User: The target is the transcriptional regulator SlyA from Alphaproteobacteria: MSAQPMEHLFGFLLNDISRLMRARFDSQARKWGLNRSQWRVLVFLARSEGINQSGLAETIEVDRMTIGRMLDRLQASGWIERRPDVSDRRVHRLYLTKKARPLLDKMIVVANEVQEEALARLSVDDRDRLRGLLTVILDNMSALQAANDAAGARQAVRRSGDVD

The starting nanobody, numbered sequentially along its chain, is: EVQLVESGGGVVQPGGSLRLSCAASGFTFSKFRMSWVRQAPGKGPEWVSSINGLGGYTLYADSVKGRFTISRDNSKNTLYLQMNSLRPEDTALYYCARDFHFWYVYWTEYSSQGTLVTVSS

Backbone model:
């Protein structure tokens, strides 16, 4: 027992907690006829209504053909709509439909319930302490990512024709 | 359909107090985490405080901690912000917002109205 240092269990705990929370949400989402790819599209689109297809594909890190098929299915189901851009009518911007709003509300409620279930055995003080500790870890990883982005910006100057 | 209507703003001297209210309708109020967000003239939105659906867990920005108290009455579908020891830097348009927190994706939805708080010496 005492020979199990925290670093041996840390990645396992983070991964399995995240996976189990997602699985619990996915079970509810299937009852609404949504697979994981579809509810991800709906959530990211809800955050960024008015985004075009390329921007959404980049945000959720899927290829152009995959995002197109997802959007076609969601549009056919009445969850999203495409509107021509005011300044360039060849560009279509993506929006949730009125029908999608009650669904989005249910998705958020269930996601919050999954989170509350995960934290149910923790006191308010334990939740505050956990949040603080996780924030320290997040700040450290964010600083490391910023250093990589600075190095990648130097490398991206060599590859700038691919992006931006 | 979803409506958030803020009230209780006004002009107050430094050190004074105000209580903001937000009447909510068009959604199941007790199921949503709620926030107060403020926007000072010429600045971007600044998160002030949040409260979970049942009211048992609250969070505050460091700048207001100890001075502001968020609360809710789920039987009246109303969110509150008690603001004490007000300072000129608390001057802002205050918005009631629903939190949309979906793991690593989050955003808030504001009323376009807000309620103006002015703290003047």

Expert: All structures and binding outcomes here are computed predictions, not laboratory measurements.

User: What happens with binder Tyr106 to Trp?

Expert: Predicted binding is about the same, so the start remains the working design. Either ring only grazes target Arg47, suggesting that the extra bulk has little to rest on. Binder Trp107 also loses its packing against target Leu104.

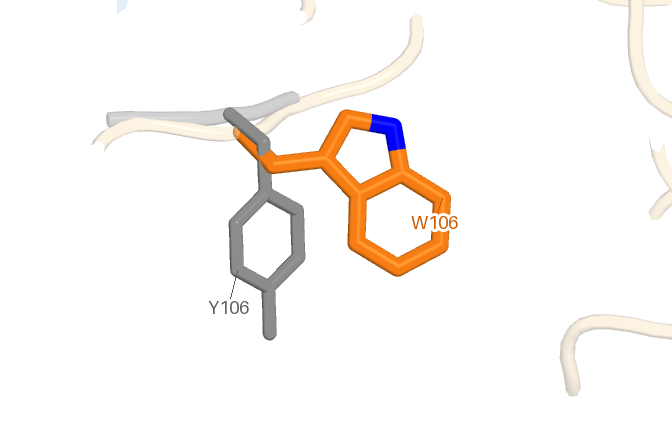
Binder Tyr106 to Trp, with the old side chain gray and the new orange; target residues, blue in close-ups, are too distant to appear here. Dashes in these pictures mark polar contacts in a single prediction; the text counts only contacts that most of the models share.

User: And binder Asp99 to Leu?

Expert: This design is a poorer predicted binder, and Asp99 stays. The aspartate hardly reaches target Ile108, and the variant cannot be placed reliably, so contacts do not explain the loss.

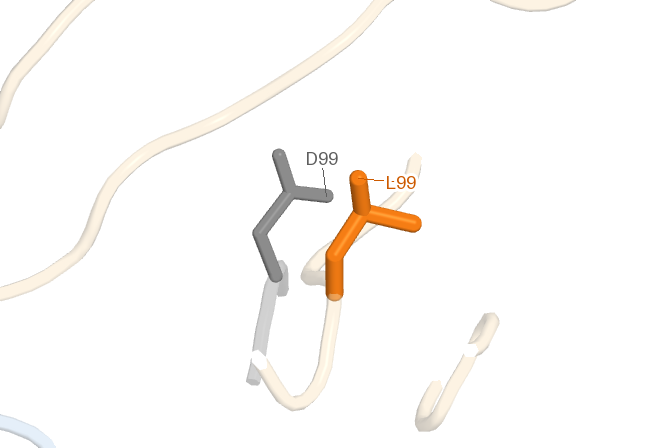
Binder Asp99 to Leu, with no target residue near enough to show.

User: What about binder Phe27 to Lys with Val105 to Leu?

Expert: That is a large predicted loss, and neither is kept. Phe27 only brushes target Asp105, whereas Val105 sits against target Val43, Phe44 and Arg47. Leucine may fit poorly there, but the new complex is uncertain and either replacement could be responsible.

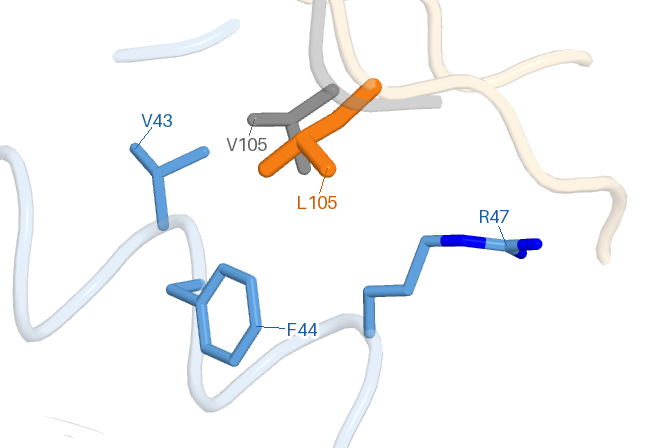
Binder Val105 to Leu, beside target Val43, Phe44 and Arg47.

User: How does binder Asp99 to Met fare?

Expert: It scores far below the working design and is dropped. No dependable arrangement emerges to compare with aspartate's marginal contact with target Ile108. Since both hydrophobic replacements lose ground, Asp99 may help shape the binder's own loop.

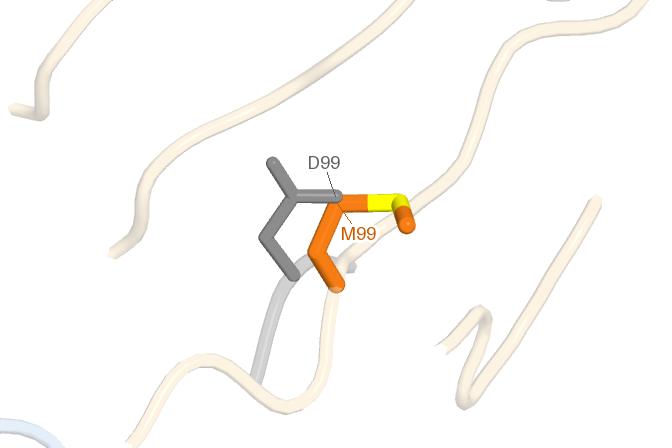
Binder Asp99 to Met, with no target residue in range.

User: What of binder Gly56 to Lys with Tyr104 to Phe?

Expert: The pair is predicted to improve binding and enters the working design. Gly56 skims target Val124, while Lys56 finds no lasting partner. Tyr104 rests on target Phe44, and Phe104 reaches Trp39 and Arg40 as well. Shedding the hydroxyl may suit this aromatic patch, though neither replacement is tested alone. Elsewhere, binder Tyr57 trades its contacts with target Asp128 for a hydrogen bond to Arg127, and binder Lys31 loses its salt bridge to target Glu113.

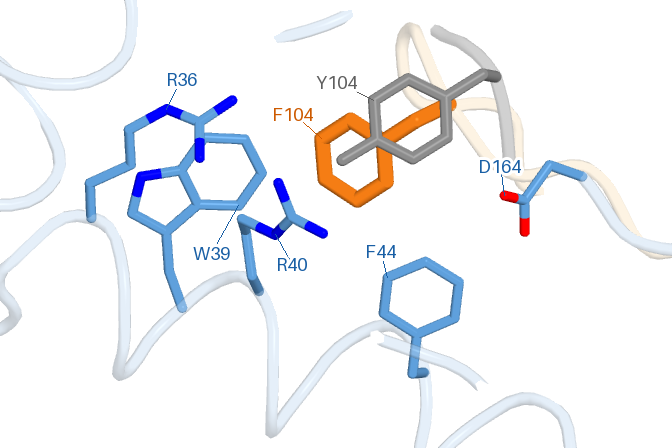
Binder Tyr104 to Phe, with target residues including Trp39, Arg40 and Phe44.

User: And binder Trp103 to Phe with Val105 to Ile?

Expert: This design is predicted to bind far worse and is set aside. Phe103 keeps most of tryptophan's target neighbours, exchanging Trp39 for Arg22, and Ile105 adds target Val43 and Phe44 to valine's contact with Arg47. However, binder Phe104 leaves target Trp39, Arg40 and Phe44 for Ser18, so the pair may dislodge the ring between them.

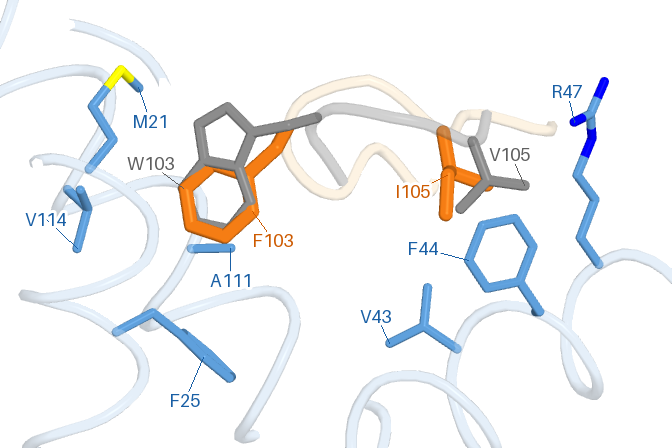
Binder Trp103 to Phe and Val105 to Ile, with target residues including Met21, Phe25, Val43 and Phe44.

User: What about binder Lys31 to Phe with Trp107 to Arg?

Expert: It is a much poorer predicted binder, so both are discarded. Lys31 lies against target Val109, and Trp107 covers target Val43, Ala46, Arg47 and Leu104. An arginine might be repelled by Arg47, but with paired replacements and no reliable placement, that is conjecture.

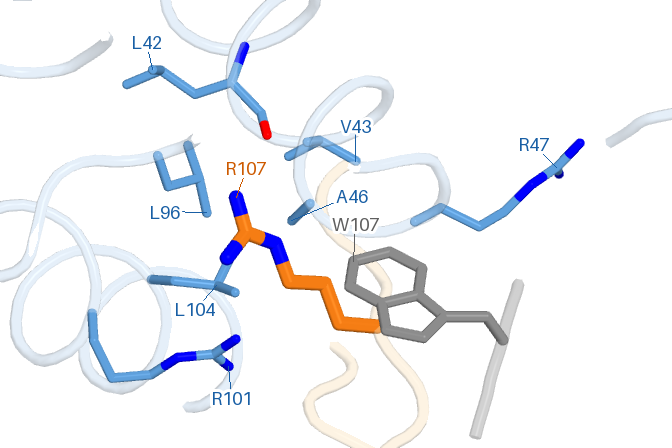
Binder Trp107 to Arg, overlaid on the working design's pose near target Val43, Ala46, Arg47 and Leu104.

User: How does binder Arg33 to Tyr fare?

Expert: It gives a predicted gain and is carried forward. Arginine scarcely meets target Asn112, while tyrosine lies against it and hydrogen-bonds to target Gln115 and Glu116. A hydroxyl-tipped ring seems to suit this polar stretch of helix. Binder Lys31 also regains its salt bridge to target Glu113.

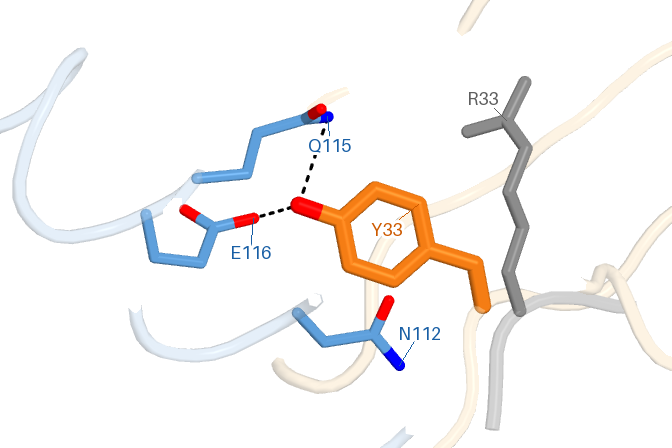
Binder Arg33 to Tyr, beside target Asn112, Gln115 and Glu116.

User: And binder Phe100 to Met with His101 to Tyr?

Expert: This is a better predicted binder and becomes the working design. Met100 preserves the packing against target Leu104 and Ile108, while Tyr101 adds a hydrogen bond to histidine's contact with target Gln115. Binder Tyr57 and Trp103 gain hydrogen bonds to target Asp128 and the Ala111 backbone respectively, as binder Lys31 and Tyr33 lose theirs to target Asn112 and Gln115. The rearranged bonding may help, but the credit belongs to the pair.

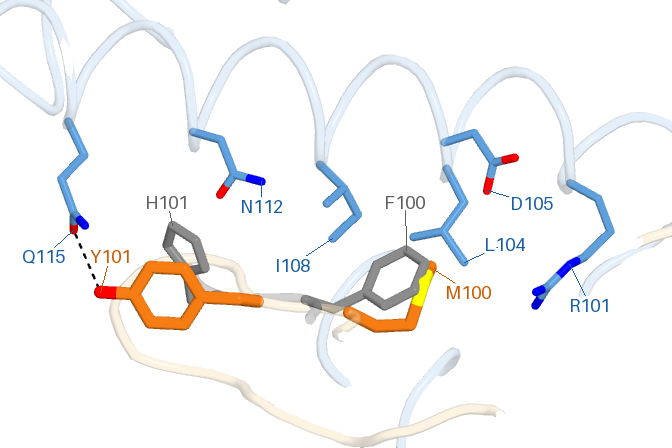
Binder Phe100 to Met and His101 to Tyr, with target residues including Leu104, Ile108 and Gln115.

User: What of binder Lys31 to Thr with Val105 to Asp?

Expert: Together they are predicted to impair binding severely, and neither is kept. They remove the charge that pairs with target Glu113 and put a carboxylate where valine meets target Val43, Phe44 and Arg47. Burying that charge could be costly, though the variant's placement is too uncertain to tell.

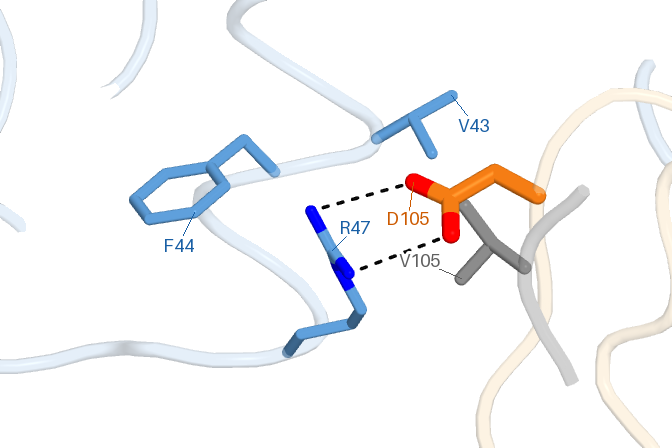
Binder Val105 to Asp, beside target Val43, Phe44 and Arg47.

User: And binder Lys31 to Phe with Trp107 to His?

Expert: The design scores far below the working design, which stands. Phenylalanine cannot form lysine's salt bridge, and histidine offers less surface for target Ala46, Arg47 and Leu104, but the new contacts are unresolved. Phe31 also accompanies the earlier Arg107, so neither loss can be pinned on position 107.

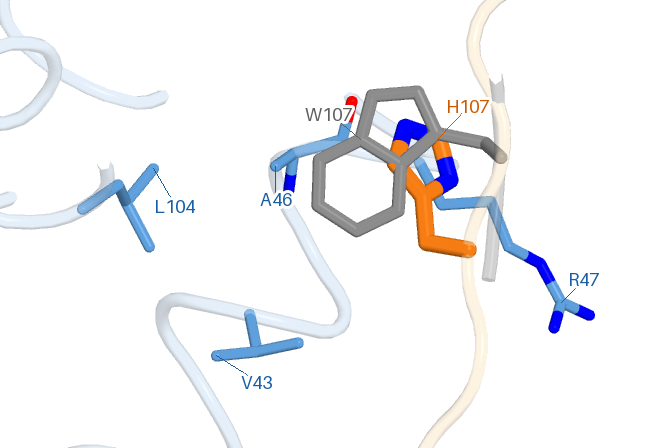
Binder Trp107 to His, beside target Val43, Ala46, Arg47 and Leu104.

User: What happens with binder Tyr33 to Leu and Phe102 to Ile?

Expert: The predicted loss is large, and both are dropped. Tyr33 touches the target only lightly by now, as does Leu33. Phe102 nestles among target Phe25, Trp39, Val43, Met107, Ile108 and Ala111, and isoleucine keeps all but Trp39. A ring may fill this pocket better, although its effect is not isolated and binder Tyr57 also loses its bond to target Asp128.

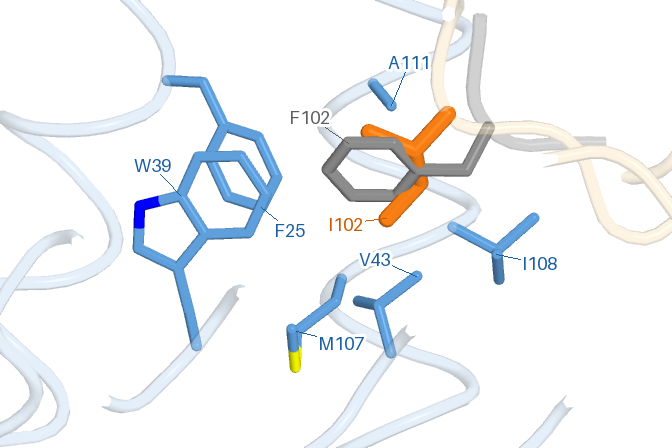
Binder Phe102 to Ile, amid target residues including Phe25, Trp39 and Met107.

User: How about binder Trp103 to Val?

Expert: It is predicted to bind much worse, so Trp103 stays. Tryptophan spans target Met21, Arg22, Phe25, Ala111 and Val114 and hydrogen-bonds to the Ala111 backbone. Valine merely grazes Arg22, Phe25 and Ala111. It is probably too small, and its side chain cannot donate that bond.

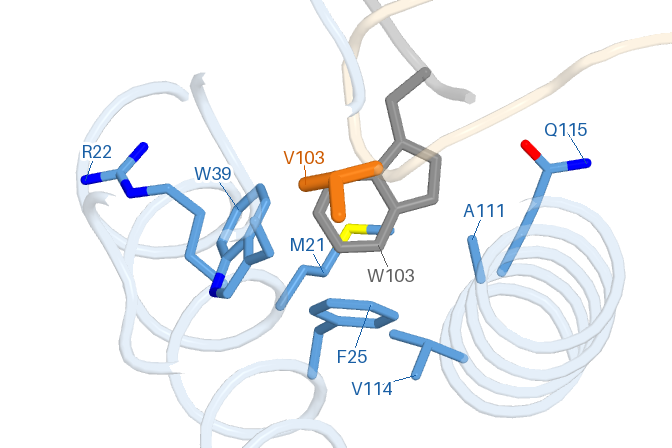
Binder Trp103 to Val, with target residues including Met21, Phe25 and Ala111.

User: And binder Tyr57 to Phe with Trp107 to Phe?

Expert: This is a poorer predicted binder and is not adopted. Tyr57 lies along target Val124, Arg127 and Asp128, hydrogen-bonding to Asp128 and Arg131. Lacking the hydroxyl, Phe57 only brushes Asp128. Phe107 retains target Ala46 and Arg47 but loses Leu104. Either replacement could account for the outcome.

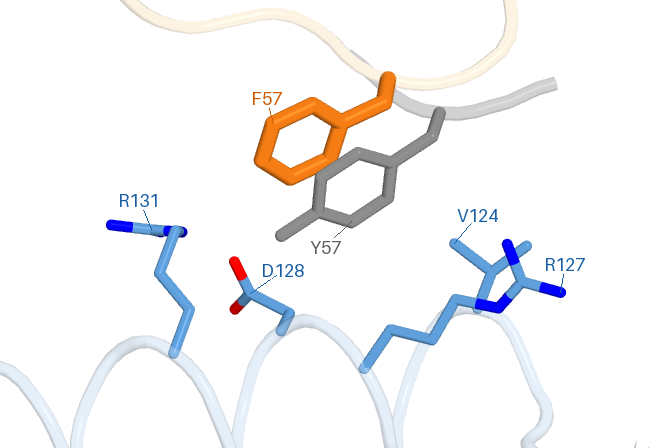
Binder Tyr57 to Phe, beside target Val124, Arg127, Asp128 and Arg131.

User: What does binder Trp103 to Pro do?

Expert: It brings a large predicted loss and is discarded. Tryptophan's broad packing and hydrogen bond give way to a faint contact with target Ala111, and binder Phe102 loses target Trp39 and Ala111. Proline probably leaves the pocket unfilled and may distort the loop.

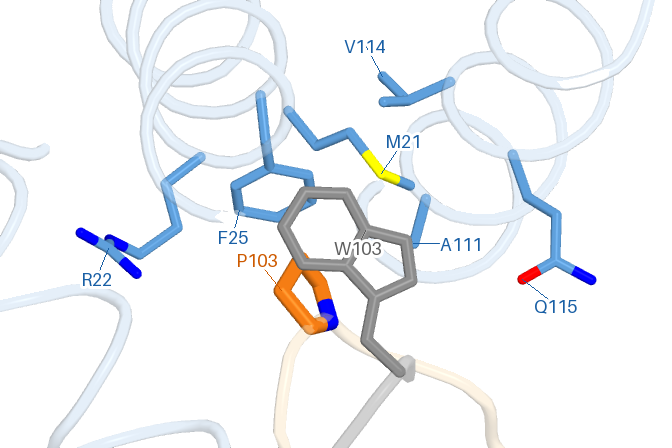
Binder Trp103 to Pro, with target residues including Phe25, Ala111 and Val114.

User: And binder Phe27 to Val?

Expert: It scores below the working design, so Phe27 stays. A glancing contact with target Asp105 disappears, while the backbone of binder Lys31 gains a hydrogen bond to target Asn112. These small shifts do not explain the loss.

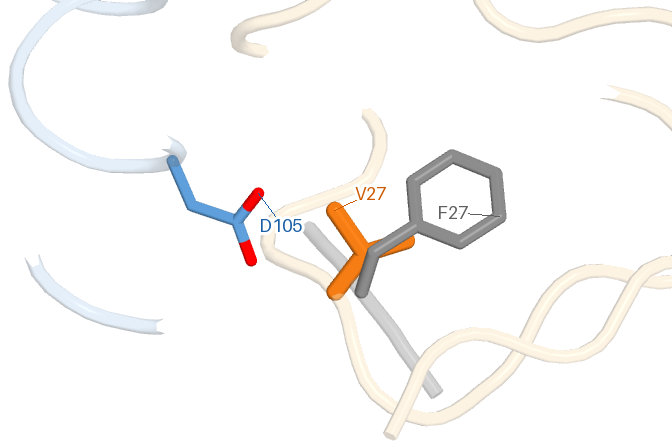
Binder Phe27 to Val, near target Asp105.

User: Which design is best overall?

Expert: The one carrying binder Arg33 to Tyr, Gly56 to Lys, Phe100 to Met, His101 to Tyr and Tyr104 to Phe. It is predicted to bind far better than the start, with a confidently modelled interface.

Its sequence is: EVQLVESGGGVVQPGGSLRLSCAASGFTFSKFYMSWVRQAPGKGPEWVSSINGLGKYTLYADSVKGRFTISRDNSKNTLYLQMNSLRPEDTALYYCARDMYFWFVYWTEYSSQGTLVTVSS

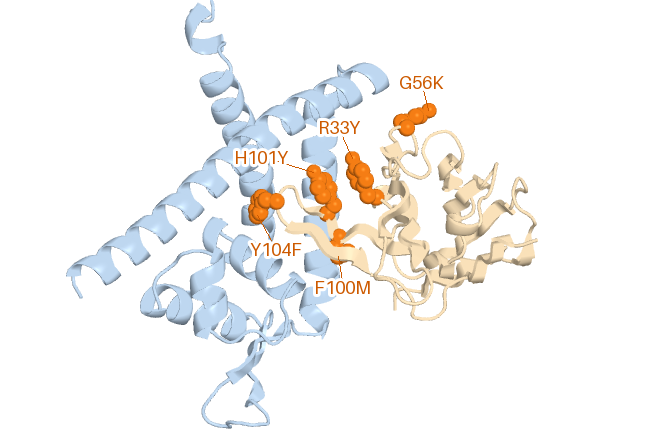
The whole final complex, target pale blue and binder pale orange, with side chains that differ from the start as orange spheres.

User: What does this target want from a binder?

Expert: The predictions favor a hydrophobic loop set against the target's helices. The clearest case is binder Trp103, with its large ring and hydrogen-bond donor, beside an aromatic Phe102. Binder Met100, Phe104, a compact Val105 and a broad Trp107 extend the packing, though the evidence for these and Phe102 comes from paired replacements.

Around that core, they favor tyrosines at binder positions 33 and 101 near target Gln115, and at 57 facing target Asp128 and Arg131. Binder Lys31, Arg98 and Glu109 supply opposite charges to target Glu113, Asp105 and Arg101 respectively.

They argue against small side chains at binder position 103 and, less certainly, charge at 105 or 107. They also disfavor making binder Asp99 hydrophobic or shrinking Phe27, even though both hardly touch the target.